User: The target is an NTF2 fold domain-containing protein from Ferroplasma.

Target sequence: MEDRNTAAAFIREYIYHNYGGVENIRIREMKFDKYTGNWTSHTSFNDIDRSYEIAIVFNKDKIIFVKEFI

Starting antibody Fv, numbered sequentially along each chain: VH: EVQLVESGGGLVQPGGSLRLSCAASGFNLRFDVMNWVRQAPGKGLEWVGEIGINLFKGTTHYAESVKGRFTISRDDSKNSLYLQMNSLKTEDTAVYYCAREAPGGVTSPNESLRKEPWGQGTTVTVSS VL: DIVMTQTPLSLSVTPGQPASISCKSSQSLLYSNGLTFLNWVLQKPGQSPQRLIYEASKRASGVPDRFSGSGSGTDFTLKISRVEAEDVGVYYCMQSLERLTFGQGTKLEIK

Co-folded model of the target and the binder:
Amino acid sequence: MEDRNTAAAFIREYIYHNYGGVENIRIREMKFDKYTGNWTSHTSFNDIDRSYEIAIVFNKDKIIFVKEFI
Amino acid sequence: EVQLVESGGGLVQPGGSLRLSCAASGFNLRFDVMNWVRQAPGKGLEWVGEIGINLFKGTTHYAESVKGRFTISRDDSKNSLYLQMNSLKTEDTAVYYCAREAPGGVTSPNESLRKEPWGQGTTVTVSS
Amino acid sequence: DIVMTQTPLSLSVTPGQPASISCKSSQSLLYSNGLTFLNWVLQKPGQSPQRLIYEASKRASGVPDRFSGSGSGTDFTLKISRVEAEDVGVYYCMQSLERLTFGQGTKLEIK
């Protein structure tokens, strides 16, 4: 429970702190790989100008990568 | 503007202690692995240690030469990184840099999300 | 730890001529998502290090296009197509796949 909720809160925290005017954050997918310890996530959100879809891959120690889709 | 500023260096005797600080601005260090790197006079760059993001329980890792004597901490609310150095040796004499390790693959036009600045460094001299 | 080995350790180059620096890692720097965690860093005299190249081949902001990085896996090259006086300094390769490790450095001088 806390692992998934903590991971979801972290994803929202990243988006909120690194993008301005963020609305409608929706985590479309979150998967945890027990072998690697990695979370893989897909999240949509928007600001006043455009919509975003991003992938964030991270573990307990670092964000491995962030990719924006057009 | 993305910047790192180290402070707290000075002259200490062997066996003494010193605490270095690294203040980040222009980015939120909350989301980054942060590193301490040092450079002895006339020598190359040497990794000292790292601290991971504080997601579940952030972990630290240290170079063997400093393990047990140095402690890295972060205060994400102050956007700051720290290095506590105890039991200092003359071999610890160096310029100490903090360094950001940002997430890979960032495609945003916002350069602050992928810049990896180095600070200007703070000098530690350990001599009797 | 991943060992990084640079060659040469010293270069003396006539202005306007090319320069090339090699870096080899003791294990692959390729991550499963296709990213290569190899960086090139320049330390100019009296200055702190600054990143030139990330992800093996991408230039950092403000870095002139005469700098280019190439390579994959364990073998990497930094090239300067035409060396200028401002390029003087020590060049380090650095990997960030794991705990940071650095090459020994390559000192570039103008002759």

Reply: Every structure and outcome here is a computational prediction, with no experimental check.

User: With H: and L: marking the antibody's heavy and light chains, and target residues unprefixed, what does H:R30->K/H:G104->D do?

Reply: The modelled interaction gets weaker, so the starting design remains the current lead. H:K30 keeps the salt bridge to E13 but loses the arginine's packing against F10 and E13. H:G104 forms backbone hydrogen bonds with I64 and V66, whereas the aspartate only grazes that strand. Either loss could be responsible.

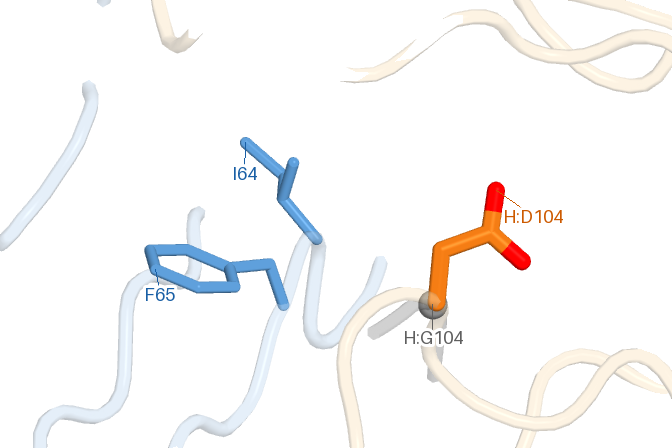
H:G104->D beside I64 and F65, with the old side chain gray, the new one orange and target residues blue. Here and below, any dashes link polar atoms that lie close in one sampled model; only those that persist from model to model count as bonds in the text.

User: What about H:E101->N/H:T107->P?

Reply: It ranks about the same, and the current lead stays. H:N101 gives up the salt bridge to K62, and H:P107 trades a hydrogen bond to the E68 backbone for packing against V66. H:L113 leaves N18, while H:P109 meets Y19 and the H-bonding backbone of L:L97 reaches K62, so gains and losses may cancel.

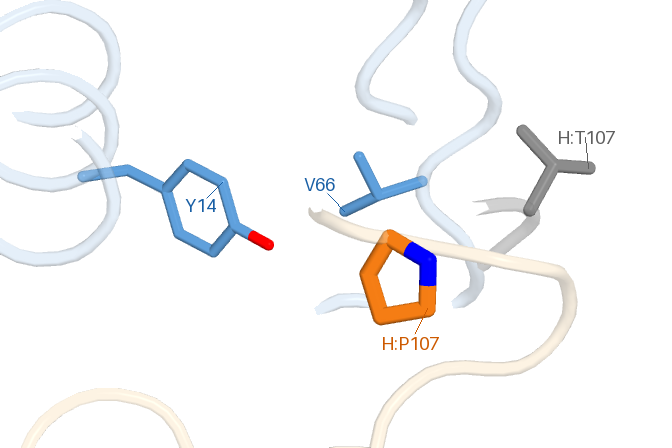
H:T107->P near Y14 and V66, with the old binder laid onto the new pose.

User: How does H:G52->K/H:I53->N/H:P103->V/H:G105->F fare?

Reply: This variant is a poorer predicted binder, and its pose is too uncertain to read. In the current lead, H:I53 lies against F10, D61 and K62, and H:P103 against I63 and V66. Making the isoleucine polar and enlarging two glycines close to the target could disrupt that fit.

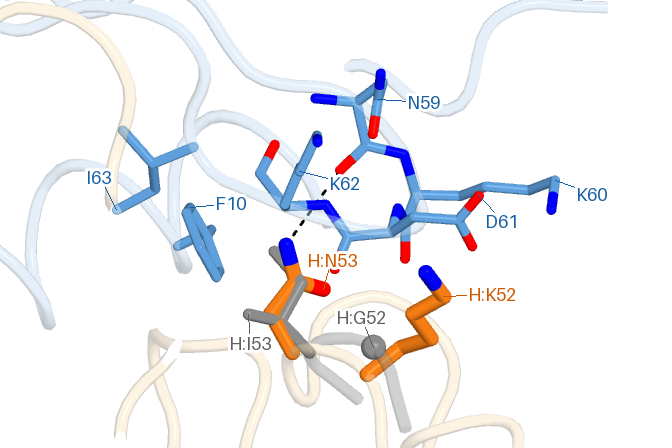
H:I53->N and H:G52->K with F10 and the stretch from N59 to I63.

User: And H:G58->D/H:T59->L/H:G104->Q/L:L97->F?

Reply: The predicted effect is negative. No reliable pose emerges, so only the old contacts offer clues. Leucine lacks the hydroxyl of H:T59, which hydrogen-bonds to D61, and glutamine adds bulk where H:G104 pairs with the target strand. H:G58 and L:L97 have little or no contact to lose.

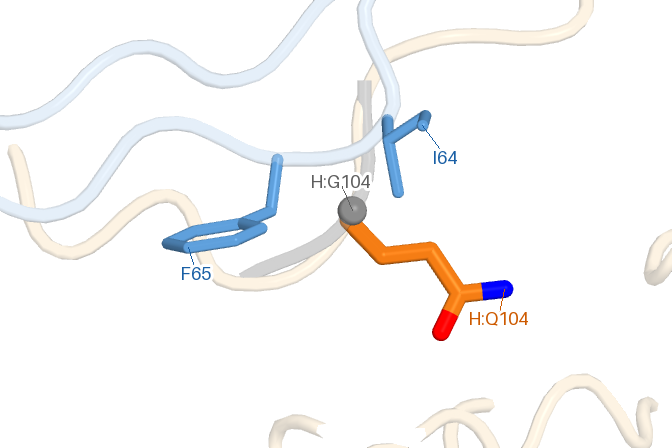
H:G104->Q next to I64 and F65.

User: What happens with H:V33->A/H:E101->N?

Reply: The pair is expected to enhance affinity and becomes the current lead. Both positions withdraw from K62, giving up the valine's packing and the glutamate's salt bridge, while the L:L97 backbone gains a hydrogen bond to it. Smaller neighbours may let the lysine settle against the light chain. Elsewhere, H:R30 loses F10 and H:F31 loses I63. Since H:E101->N is neutral alongside H:T107->P, its partner change seems to matter.

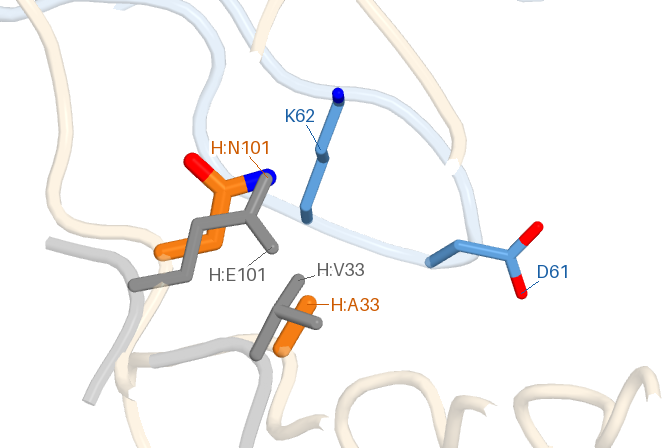
H:V33->A and H:E101->N around D61 and K62.

User: On that background, what does H:F31->V/H:T107->N do?

Reply: It ranks lower. H:F31 spans the helical residues F10, E13, Y14 and H17, and the shorter valine no longer reaches H17. H:T59 also loses its hydrogen bond to D61. New hydrogen bonds run from H:N107 and H:S108 to E68 and from H:N28 to H17, but they apparently fail to compensate.

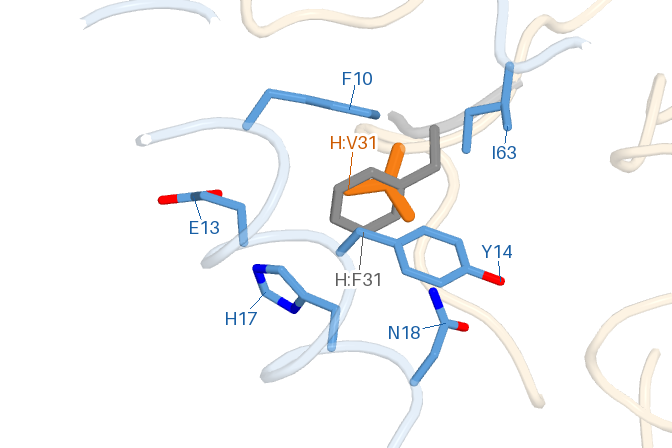
H:F31->V against F10, E13, Y14 and H17.

User: What is predicted for H:G52->N/H:S108->K?

Reply: A weaker modelled interaction. H:N52 hydrogen-bonds to D61, which the glycine hardly reaches, but H:T59 loses its own bond there, suggesting competition. H:K108 finds no stable partner. H:N101 takes over from the L:L97 backbone at K62, H:T107 gains V66, and H:L113 leaves N18.

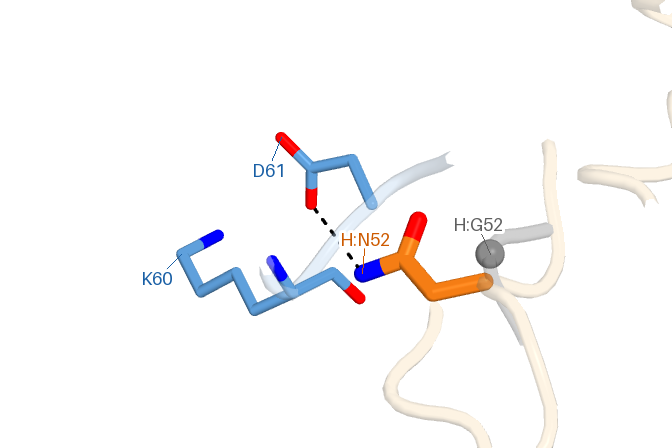
H:G52->N beside K60 and D61.

User: How about H:N28->I/H:A33->V/H:I53->L/H:G104->Y?

Reply: This is a far poorer predicted binder, with no dependable pose. It alters two residues that pair with the target backbone, H:I53 at D61 and H:G104 at I64 and V66, and restores the valine near K62. Their contributions cannot be separated.

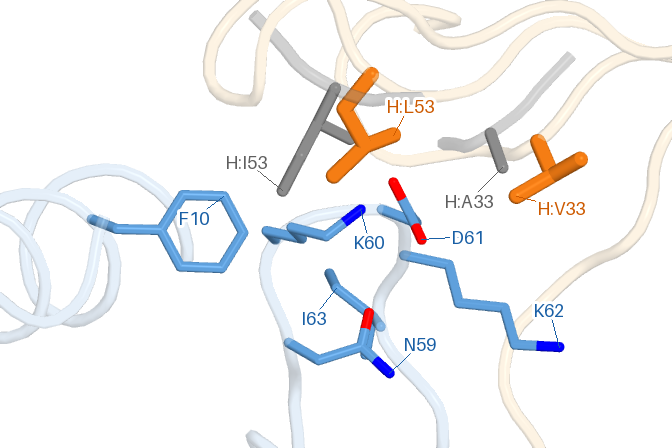
H:I53->L and H:A33->V with F10, D61 and K62.

User: And H:N28->I/H:I53->L/H:G104->Y/L:S32->D?

Reply: It ranks far lower than the current lead. Yet H:L53 and H:Y104 keep the backbone hydrogen bonds, H:I28 settles against H17, and further contacts appear at K62, V66 and N18. L:D32, like the serine, has no lasting contact. The contacts do not explain the drop.

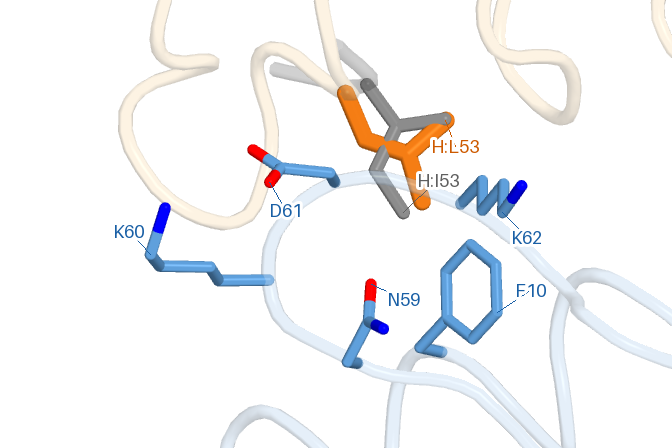
H:I53->L among F10, D61 and K62.

User: What does H:I53->K/H:P103->L give?

Reply: The predicted effect is strongly negative, and the binder cannot be placed with confidence. Lysine puts a positive charge where isoleucine rests against F10 and K62. Leucine removes the rigid proline ring lying on I63, F65 and V66. Either could plausibly spoil the fit.

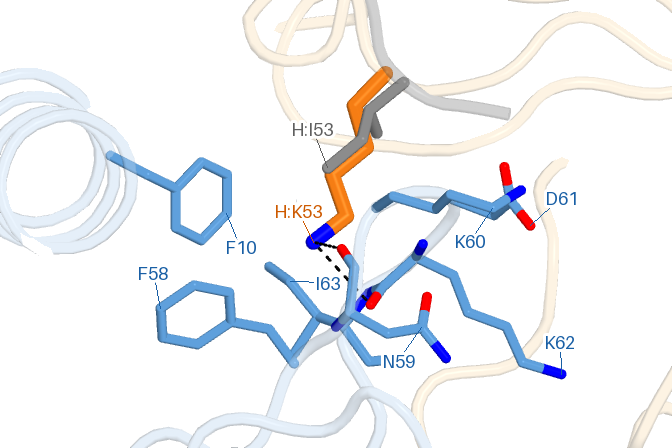
H:I53->K near F10 and the stretch from F58 to I63.

User: In the light chain, what about L:Y31->W/L:F37->Y?

Reply: These changes are expected to reduce affinity. L:W31 still touches I64 but loses the tyrosine's hydrogen bond to N38 and its contact with F65. L:Y37 exchanges packing against I64 for a hydrogen bond to its backbone. Thinner coverage of this hydrophobic patch may be the cost.

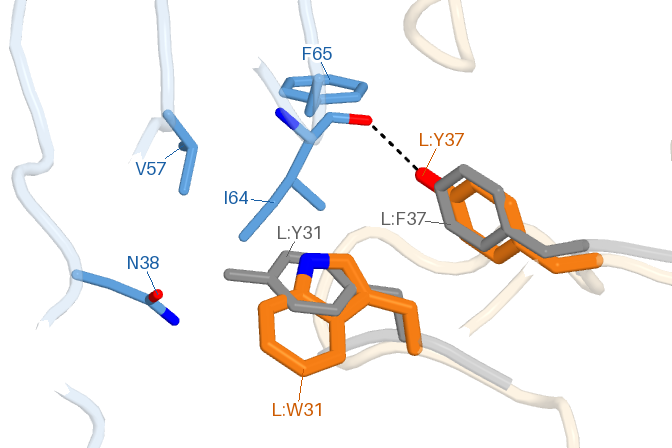
L:Y31->W and L:F37->Y with N38, V57, I64 and F65.

User: How does H:F56->Y/L:F37->V compare?

Reply: The modelled interaction weakens. H:Y56 keeps T6 and K60 and hydrogen-bonds to W39, but loses A7 and F58. L:V37 appears too short to reach I64, and H:L113 leaves N18. H:R30 and H:F31 recover some packing, seemingly too little to offset this.

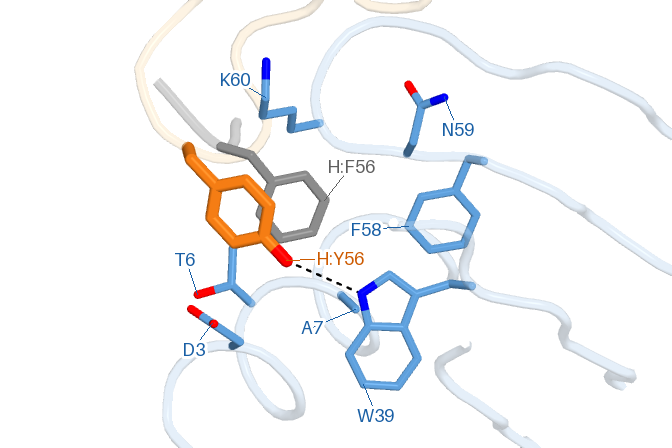
H:F56->Y among T6, A7, W39, F58 and K60.

User: What about H:N28->I/H:S112->R/L:N33->D/L:R99->Y?

Reply: This variant is a better predicted binder, and all four changes enter the current lead. H:I28 rests against H17, which the asparagine only brushes. Nearby, H:R30 regains packing with F10 and E13, and H:F31 with I63, though single contacts to T6, F65 and N18 lapse elsewhere. L:D33 stays on F65, and the other two positions have no steady contact before or after. Better helix coverage may help, but H:N28->I also appears in two much poorer variants and is never isolated.

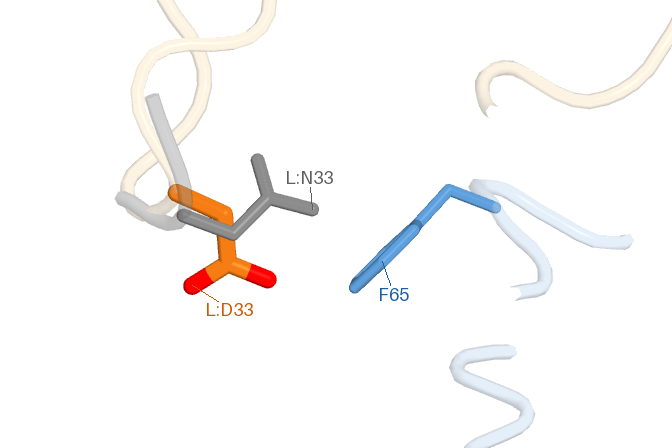
L:N33->D beside F65.

User: From there, what does H:L29->I/L:D33->E do?

Reply: It ranks higher and becomes the current lead. Neither H:L29 nor H:I29 engages the target, and L:E33 lies against F65 as the aspartate does. H:F56 loses D3 and H:T107 loses V66, so the contacts leave the gain unexplained. A subtle adjustment of loop shape is one possibility.

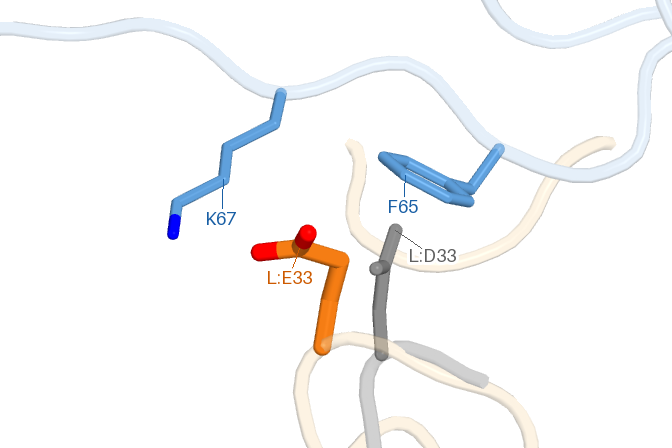
L:D33->E with F65 and K67.

User: And H:F31->M/H:L113->S?

Reply: The modelled interaction gets much weaker. Methionine keeps the four helical contacts of H:F31 but misses I63, and serine loses the leucine's contact with N18. H:R30 also comes off F10, and H:F56 off E2. The aromatic ring may fill this site better than a flexible chain, although the serine could share the blame.

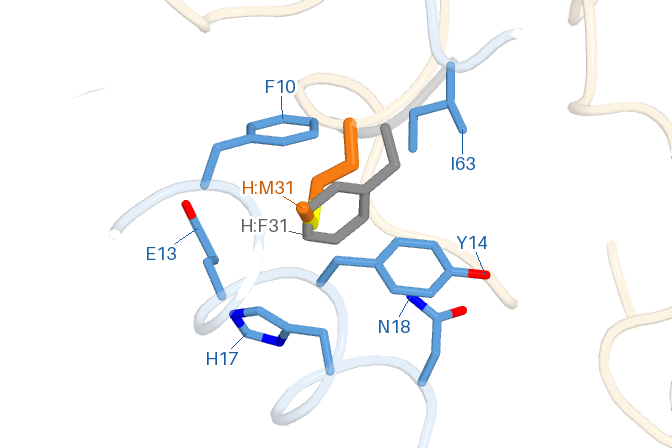
H:F31->M facing F10, E13, Y14, H17 and I63.

User: What comes of H:N101->Q/H:G104->Y?

Reply: The predicted effect is negative. H:Q101 only skims K62, as the asparagine does, and H:Y104 retains the backbone bonds to I64 and V66. The visible loss is a hydrogen bond from the L:S96 backbone to K62, perhaps because added bulk disturbs the lysine's surroundings.

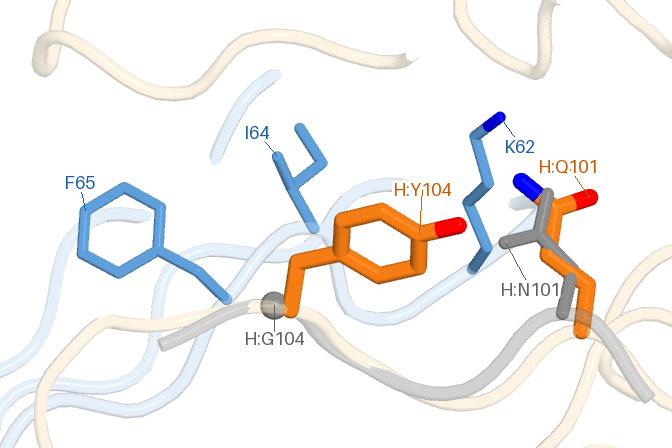
H:G104->Y and H:N101->Q near K62, I64 and F65.

User: How does H:I53->L/H:L55->H/H:F56->Y/H:N110->D fare?

Reply: It is expected to reduce affinity sharply. H:L53 keeps the isoleucine's contacts and adds a backbone bond to K60, but H:H55 loses F58, and H:Y56 gives up T6, A7 and W39 while picking up F58. H:D110 drops the hydrogen bond to the N18 backbone. H:R30 loses its helix packing and H:T59 its bond to K60. More polar side chains may suit the surface around A7, F10 and F58 poorly.

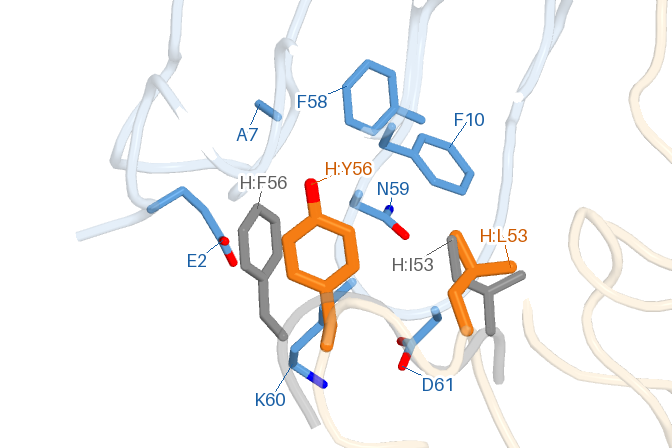
H:F56->Y and H:I53->L with A7, F10, F58, K60 and D61.

User: Which design is best overall, and what does this target want from a binder?

Reply: The best is the current lead, which ranks far above the start and carries H:N28->I/H:L29->I/H:V33->A/H:E101->N/H:S112->R/L:N33->E/L:R99->Y.

Final design: VH: EVQLVESGGGLVQPGGSLRLSCAASGFIIRFDAMNWVRQAPGKGLEWVGEIGINLFKGTTHYAESVKGRFTISRDDSKNSLYLQMNSLKTEDTAVYYCARNAPGGVTSPNERLRKEPWGQGTTVTVSS VL: DIVMTQTPLSLSVTPGQPASISCKSSQSLLYSEGLTFLNWVLQKPGQSPQRLIYEASKRASGVPDRFSGSGSGTDFTLKISRVEAEDVGVYYCMQSLEYLTFGQGTKLEIK

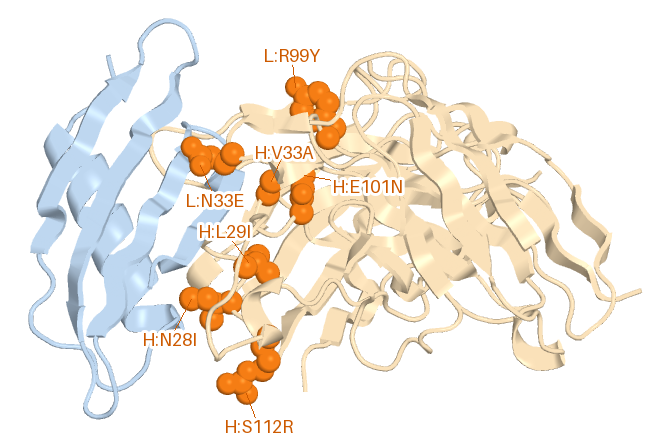
The whole final complex, with the target pale blue, the binder pale orange and side chains that differ from the start as orange spheres.

The predictions favor hydrophobic coverage of the target's helical face: H:I28 on H17, and H:F31 reaching from F10, Y14 and H17 across to I63, with H:R30 forming a salt bridge to E13. Beside these, they favor nonpolar H:I53 and H:L55 against F10, H:F56 against T6, A7 and W39, and a small polar H:T59 bonding to K60 and D61.

Along the target strand, they favor backbone pairing from H:G104 and H:V106, with proline at H:103. Aromatic L:Y31 and L:F37 cover I64, the tyrosine also bonding to N38, and L:E33 rests on F65. Around K62, the preferred arrangement has small, neutral H:A33 and H:N101, with the L:S96 and L:L97 backbones supplying hydrogen bonds.

Every variant combines changes, so lessons about single positions remain inferences. Still, the predictions argue against replacing H:F31 or H:I53, enlarging H:G52 or H:G104, adding polarity at H:L55 or H:F56, and swapping L:Y31 or L:F37. Variants that gain hydrogen bonds while giving up aromatic packing on the helix or I64 repeatedly rank lower.